Scientist: Let's start with the sequences. The target is a LexA family protein from Streptomyces, perhaps only one domain of it: MNDFTDRQARILRYLRAWVADHGEPPTVRQLAEGVGLSSPSSAHYQLSRLEACGAVRRTGGRHRSWITC
The starting design is a nanobody, numbered here straight along its chain: QVQLVESGGGLVQAGGSLRLSCAASGFTISGEISAWYRQAPGKEREWVAAIMDSGGSTRYADSVKGRFTISRDNAKNTVYLQMNSLKPEDTAVYYCNVLVPEGEGGTENYWGQGTQVTVSA

Modelled complex:
């Protein structure tokens, strides 16, 4: 059973790849640009849904960011 | 006005069971993602389980899989967490969370005040 849309799956892959490459998660703006979403608000919407279903969690720090669980 | 009220926490011996309830008012939960989180003293709040807005499928953290069951009663506008085979490490404050749409494209997280679960050896 696949509970994720194609867009959500892309977000998860991008988050994992970014952390592997940079040692820290991307900002919401960097995520939106990287997966082709029209705005940071669109990325935040998708991240909120992924967080509620346990696929990502928010990180601490100076900027809001998410990592995969 | 959205309101979430958790209940059902308490003290139970290891191996026992508890059923938590989260009663929602101000919106209909059947169309929303509902989740349970928990926070033990000195630890970060952790996601435990969710019931999805589409089709009602469920997801669980590995640490509770097979022991906990999330469910939803749409007639009562309530989300439940059935906790079986409880262990001392399940001791925490349990929080209900619902993701609610706000305006066009926006969302908001609503949280209950939490209910304490204490599992003694």
């Amino acid at each position: 059973m696949n509970d994720f849309t194609d867009r959500q799956a892309r977000i998860l892959r991008y988050l994992r790849a970014w952390v592997a490459d940079h040692g820290e998660p991307p900002t919401v703006r960097q995520l939106a640009e990287g997966v082709g979403l029209s705005s940071p608000s669109s990325a935040h919407y998708q991240l909120s849904r992924l967080e509620a279903c346990g696929a990502v969690r928010r990180t601490g720090g100076r900027h809001r960011s998410w990592i995969t669980c | 006005q959205v309101q979430l009220v958790e209940s059902g926490g308490g003290l139970v011996q290891a191996g026992g069971s508890l059923r938590l309830s989260c009663a929602a008012s101000g919106f209909t939960i059947s169309g929303e993602i509902s989740a349970w989180y928990r926070q033990a003293p000195g630890k970060e709040r952790e996601w435990v389980a969710a019931i999805m807005d589409s089709g009602g499928s469920t997801r669980y953290a590995d640490s509770v899989k097979g022991r906990f069951t999330i469910s939803r009663d749409n007639a009562k506008n309530t989300v439940y967490l059935q906790m079986n085979s409880l262990k001392p490490e399940d001791t925490a404050v349990y929080y209900c969370n619902v993701l609610v749409p706000e305006g066009e494209g926006g969302t908001e997280n609503y949280w209950g005040q939490g209910t304490q679960v204490t599992v003694s050896a």
Which part of the target is the site?

Colleague: A helical face plus nearby loops. The helices supply Ser41, Ser42, Tyr45, Ser48, Arg49, Glu51, Ala52 and Cys53; the loops supply Asn2, Asp3, Phe4, Gly54 and Ala55. So it mixes greasy patches, an aromatic ring and charges of both signs. The starting design has no reliable modelled pose. Everything said here about structure or binding is computed; none of it has been measured.

Scientist: The first candidate changes the binder's CDR3, threonine 107 to glycine. What happens?

Colleague: Predicted affinity holds level, so the working design stays as it is. Neither version has a trustworthy pose, so the contacts can't say why removing this side chain matters so little.

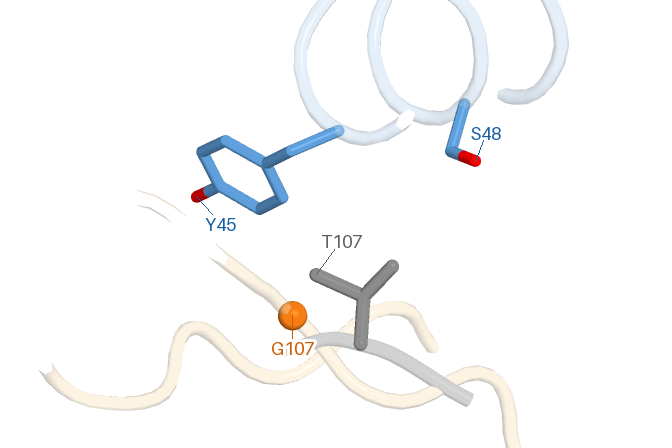
Close-up of threonine 107 to glycine, with the old side chain gray, the new one orange and the target's Tyr45 and Ser48 blue. The close-ups each come from a single predicted structure, whose polar contacts are dashed; only those that persist from model to model count as bonds in the text.

Scientist: Next is CDR2, with the substitution arginine 59 to threonine.

Colleague: Predicted affinity falls, and arginine stays. The substitution swaps a long, positively charged side chain for a short, neutral one. With no dependable pose before or after, tying the drop to a particular target residue would be guesswork.

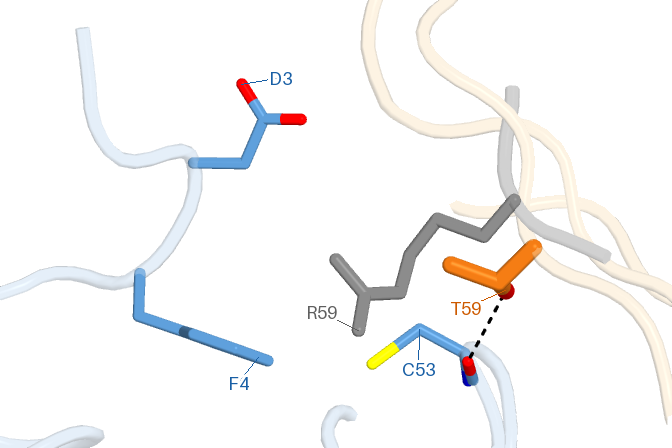
Close-up of arginine 59 to threonine, with the target's Asp3, Phe4 and Cys53.

Scientist: Back in CDR3, how does proline 101 to aspartate fare?

Colleague: Predicted affinity rises, and aspartate 101 joins the working design. Proline had no reliable pose; aspartate is modelled against the target's Tyr45, touching it and sharing a hydrogen bond. A likely reason is that aspartate's polar side chain can form that bond, while proline's cannot.

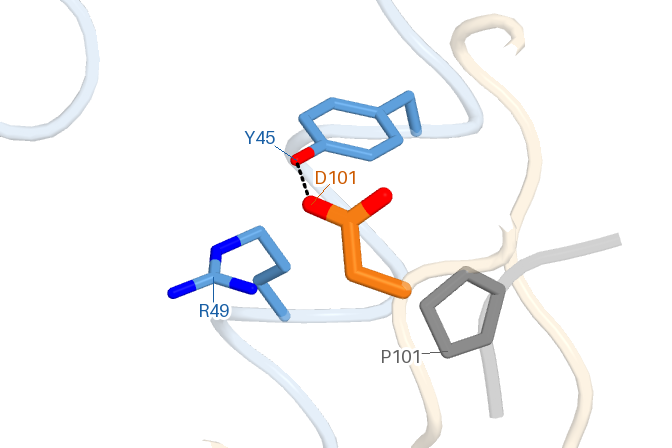
Close-up of proline 101 to aspartate, with the target's Tyr45 and Arg49.

Scientist: And glycine 106 to glutamate, also in CDR3?

Colleague: Predicted affinity rises again, and glutamate 106 is carried forward. The contacts don't explain it. Residue 106 only grazes Tyr45 either way, and elsewhere the binder's Ala50 loses its contact with the target's Cys53.

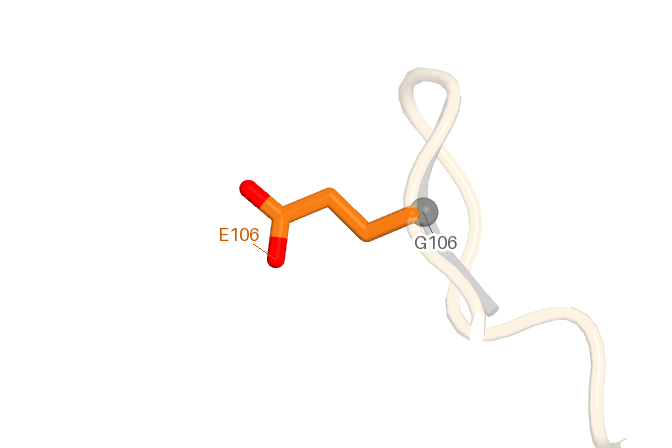
Close-up of glycine 106 to glutamate; no target residue is close enough to be drawn.

Scientist: Now leucine 99 to alanine, in the same loop.

Colleague: Predicted affinity falls sharply, so leucine stays. In the working design, Leu99 lies against the target's Ser48, Arg49 and Ala52. With alanine the model no longer settles on a reliable pose, probably because so small a side chain gives up most of that greasy contact.

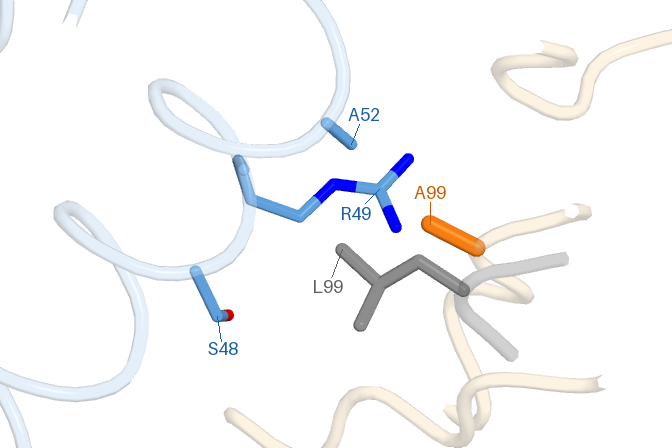
Close-up of leucine 99 to alanine, with the target's Ser48, Arg49 and Ala52.

Scientist: Isoleucine 99 would keep the bulk. What does leucine 99 to isoleucine do?

Colleague: It also brings a large drop in predicted affinity, and leucine is kept. The dependable pose disappears here too. Isoleucine is as greasy as leucine and the same size but branches differently, so the shape of the side chain seems to matter as well as its bulk.

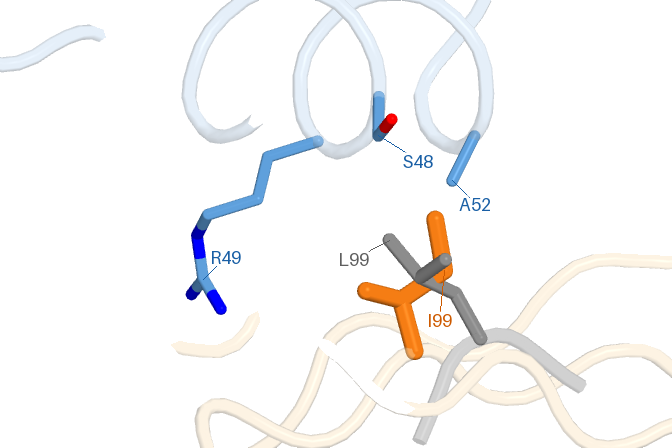
Close-up of leucine 99 to isoleucine, with the target's Ser48, Arg49 and Ala52.

Scientist: The next candidate has two substitutions: alanine 35 to valine in CDR1 and threonine 107 to isoleucine in CDR3.

Colleague: Together they leave predicted affinity about where it was, and neither is adopted. Valine 35 makes fuller contact with the target's Ala52, and isoleucine 107 adds Ser48 to the Tyr45 contact threonine already had. Against that, the binder's Ile33 loses Arg49 and Leu99 loses Ala52. Gains and losses may cancel, but the pair can't show what each does alone.

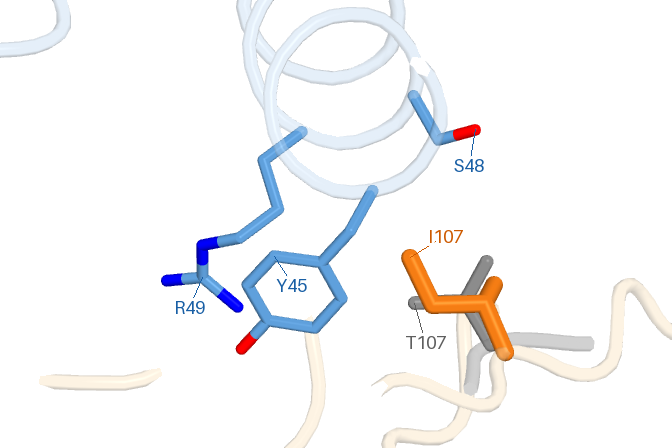
Close-up of threonine 107 to isoleucine, with the target's Tyr45, Ser48 and Arg49.

Scientist: Another pair, both in CDR3: leucine 99 to valine and glycine 105 to phenylalanine.

Colleague: Predicted affinity falls, and the working design is unchanged. Valine 99 keeps Arg49 and Ala52 but loses Ser48, as its shorter side chain might suggest. Phenylalanine 105 gains Ser42, where glycine had only brushed Tyr45, and Ala50 regains Cys53. The two effects can't be separated here.

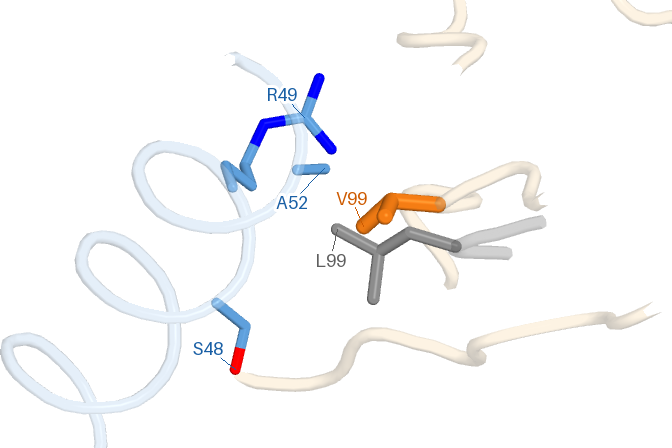
Close-up of leucine 99 to valine, with the target's Ser48, Arg49 and Ala52.

Scientist: In CDR2, what about methionine 52 to serine?

Colleague: Predicted affinity drops a long way, and methionine remains. Met52 rests on the target's Cys53; with serine there is no reliable pose at all. Presumably a small, polar side chain is a poor replacement for a large, greasy one at that spot.

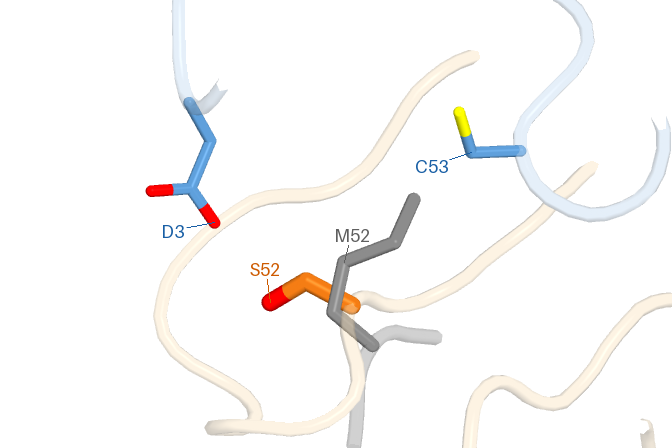
Close-up of methionine 52 to serine, with the target's Asp3 and Cys53.

Scientist: Glycine 105 comes up again, this time alone: glycine 105 to tyrosine.

Colleague: Predicted affinity rises, and tyrosine 105 enters the working design. Glycine barely met Tyr45, whereas tyrosine lies against both Ser42 and Tyr45 of the target. The likely gain is a broad aromatic surface where there was no side chain.

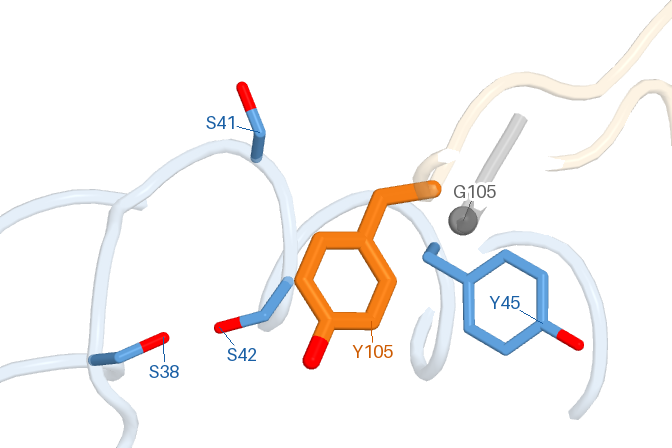
Close-up of glycine 105 to tyrosine, with the target's Ser38, Ser41, Ser42 and Tyr45.

Scientist: Then leucine 99 to methionine?

Colleague: Predicted affinity falls steeply, so leucine holds its place. Methionine still touches Ser48, Arg49 and Ala52, so the local contacts don't account for the size of the drop. Elsewhere, the binder's Arg59 loses a salt bridge with the target's Asp3, while Ser57 gains a hydrogen bond to it. Losing the charge pairing may be part of the cost.

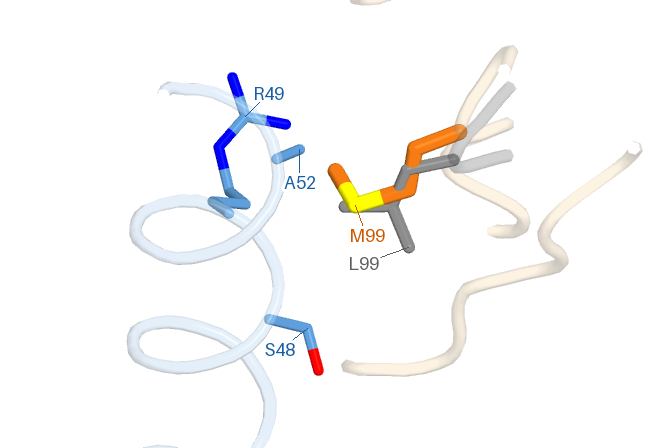
Close-up of leucine 99 to methionine, with the target's Ser48, Arg49 and Ala52.

Scientist: Two substitutions in CDR2 now: methionine 52 to isoleucine and serine 57 to arginine.

Colleague: Predicted affinity rises, and both are carried forward. Isoleucine 52 keeps Cys53 and adds Asp3. Serine 57 had no steady contact with the target; arginine 57 forms a salt bridge with Asp3 and a hydrogen bond to the backbone of Asn2. The partner of the target's Arg49 also changes, from the binder's Asp53 to Asp101. Arginine's charge opposite Asp3 is a plausible contributor, but the pair doesn't divide the credit.

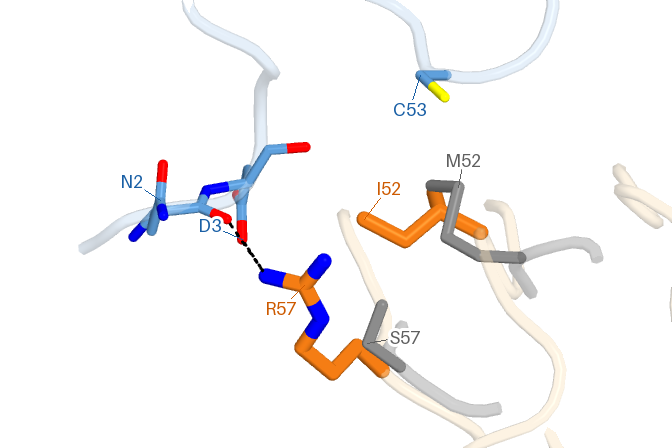
Close-up of methionine 52 to isoleucine and serine 57 to arginine, with the target's Asn2, Asp3 and Cys53.

Scientist: With aspartate 101 now in place, what does aspartate 101 to tyrosine do?

Colleague: It causes a large fall in predicted affinity, and aspartate stays. Asp101 touches and hydrogen-bonds with Tyr45 and forms a salt bridge with Arg49. Tyrosine keeps only the packing against Tyr45. The missing negative charge opposite Arg49 is the likeliest reason.

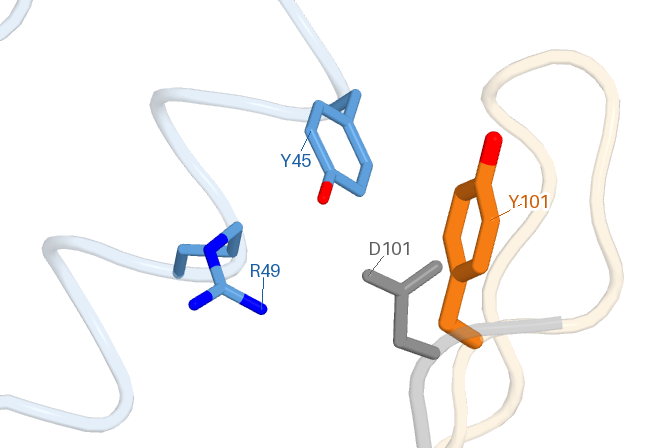
Close-up of aspartate 101 to tyrosine, with the target's Tyr45 and Arg49.

Scientist: Tyrosine 105 to phenylalanine removes just a hydroxyl. Does that matter?

Colleague: Predicted affinity barely moves, and tyrosine is retained. Both side chains lie against Ser42 and Tyr45, which suggests the ring does most of the work and the hydroxyl adds little.

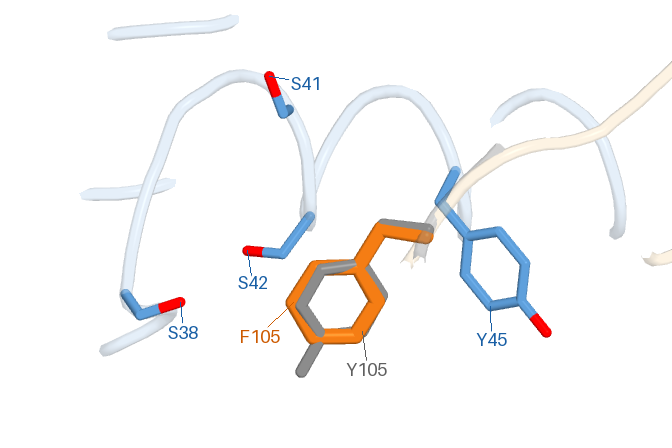
Close-up of tyrosine 105 to phenylalanine, with the target's Ser38, Ser41, Ser42 and Tyr45.

Scientist: The working design has changed since leucine 99 to isoleucine was tried. How does it do in this background?

Colleague: Predicted affinity again falls heavily, and leucine stays. This time isoleucine has a modelled position, but it reaches only Ala52, losing Ser48 and Arg49. Asp101's salt bridge with Arg49 goes too, though Ile33 picks up Cys53. Once more, leucine's shape appears to suit this patch better.

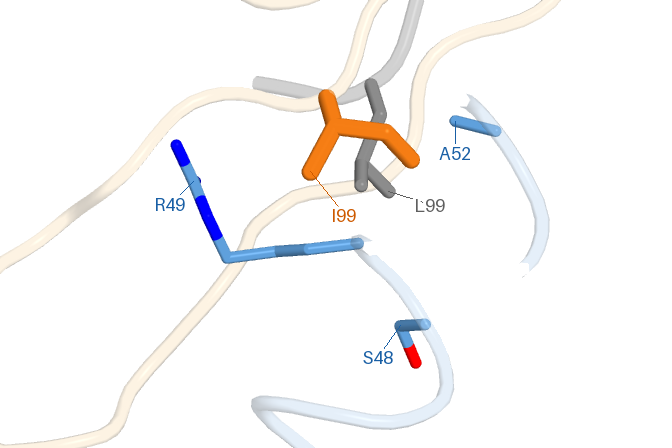
Close-up of leucine 99 to isoleucine in the later working design, with the target's Ser48, Arg49 and Ala52.

Scientist: And arginine 57 to threonine?

Colleague: Predicted affinity falls, so arginine is kept. Threonine only skims Asp3, losing both the salt bridge and the hydrogen bond to Asn2's backbone. Arg59's salt bridge with Asp3 vanishes as well. Threonine has no charge to offer Asp3, which probably explains much of the loss.

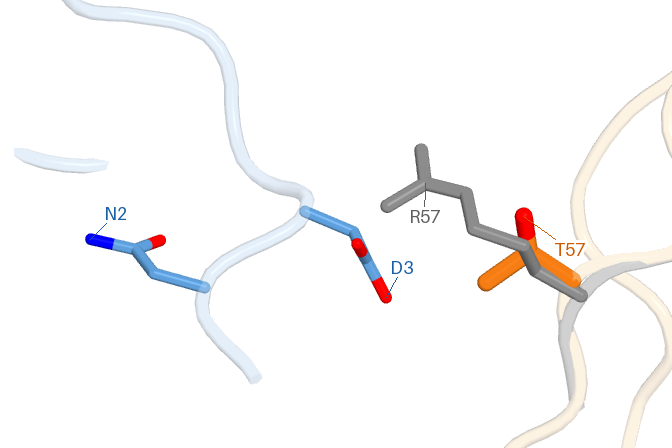
Close-up of arginine 57 to threonine, with the target's Asn2 and Asp3.

Scientist: Threonine 107 to isoleucine was paired earlier. What does it do by itself?

Colleague: Predicted affinity falls, and threonine remains. Isoleucine still touches Tyr45, but Leu99 loses its contact with Ser48. The added grease brings no new contact here, and that disturbance next door may be the cost.

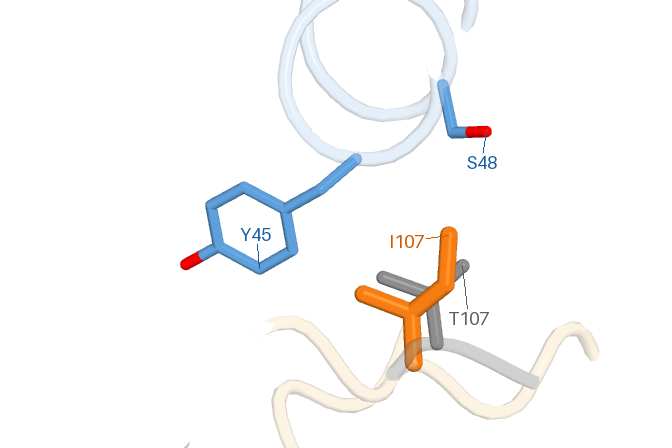
Close-up of threonine 107 to isoleucine, with the target's Tyr45 and Ser48.

Scientist: What about aspartate 101 to isoleucine?

Colleague: Predicted affinity plunges, and aspartate is kept. Like tyrosine, isoleucine still packs against Tyr45 but loses the hydrogen bond and the salt bridge with Arg49. Greasy contact alone doesn't seem to make up for the lost charge.

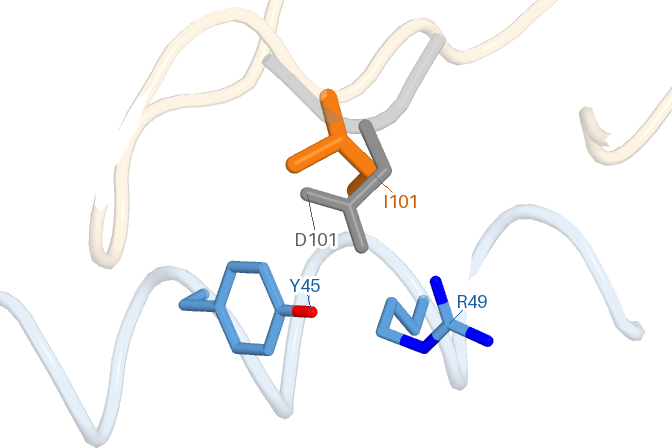
Close-up of aspartate 101 to isoleucine, with the target's Tyr45 and Arg49.

Scientist: So which design comes out best overall?

Colleague: The one carrying isoleucine 52, arginine 57, aspartate 101, tyrosine 105 and glutamate 106. Its predicted affinity is far above the starting design's, and its modelled pose earns moderate confidence. Whether it really binds is unknown. The sequence is: QVQLVESGGGLVQAGGSLRLSCAASGFTISGEISAWYRQAPGKEREWVAAIIDSGGRTRYADSVKGRFTISRDNAKNTVYLQMNSLKPEDTAVYYCNVLVDEGEYETENYWGQGTQVTVSA

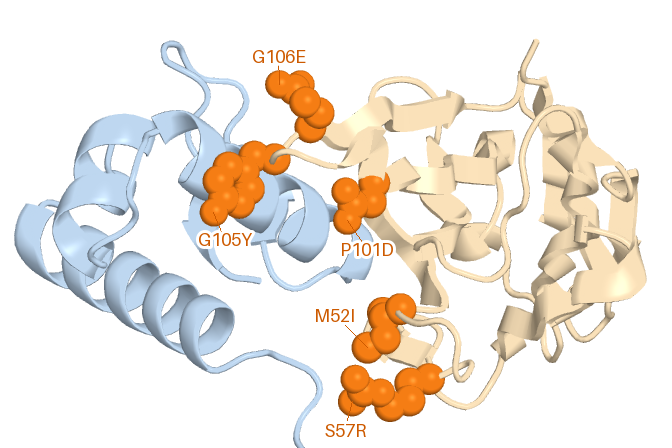
The whole final complex, with the target pale blue, the binder pale orange and the side chains that differ from the start as orange spheres.

Scientist: What does this target want from a binder, then?

Colleague: The predictions favor a greasy center with charges placed around it. Position 99 wants leucine: alanine, isoleucine and methionine all cost a lot, and valine did worse in a pair. Position 52 wants a greasy side chain against Cys53, and serine is one to avoid. Isoleucine looks good there, though it arrived together with arginine 57.

For charge, position 101 wants aspartate, facing Arg49 and Tyr45; proline, tyrosine and isoleucine all do worse. Position 57 favors arginine, facing Asp3, with threonine clearly weaker. Arginine 59 also pairs with Asp3 and is better kept than cut to threonine.

Position 105 favors an aromatic ring against Ser42 and Tyr45, with tyrosine and phenylalanine about equal. At position 107, threonine is a sound choice, since isoleucine alone does worse. Glutamate 106 helps for reasons the contacts don't reveal, so it's the hardest lesson to generalize. Above all, avoid trading a charge that has a partner for extra grease, and don't assume that side chains of similar size are interchangeable.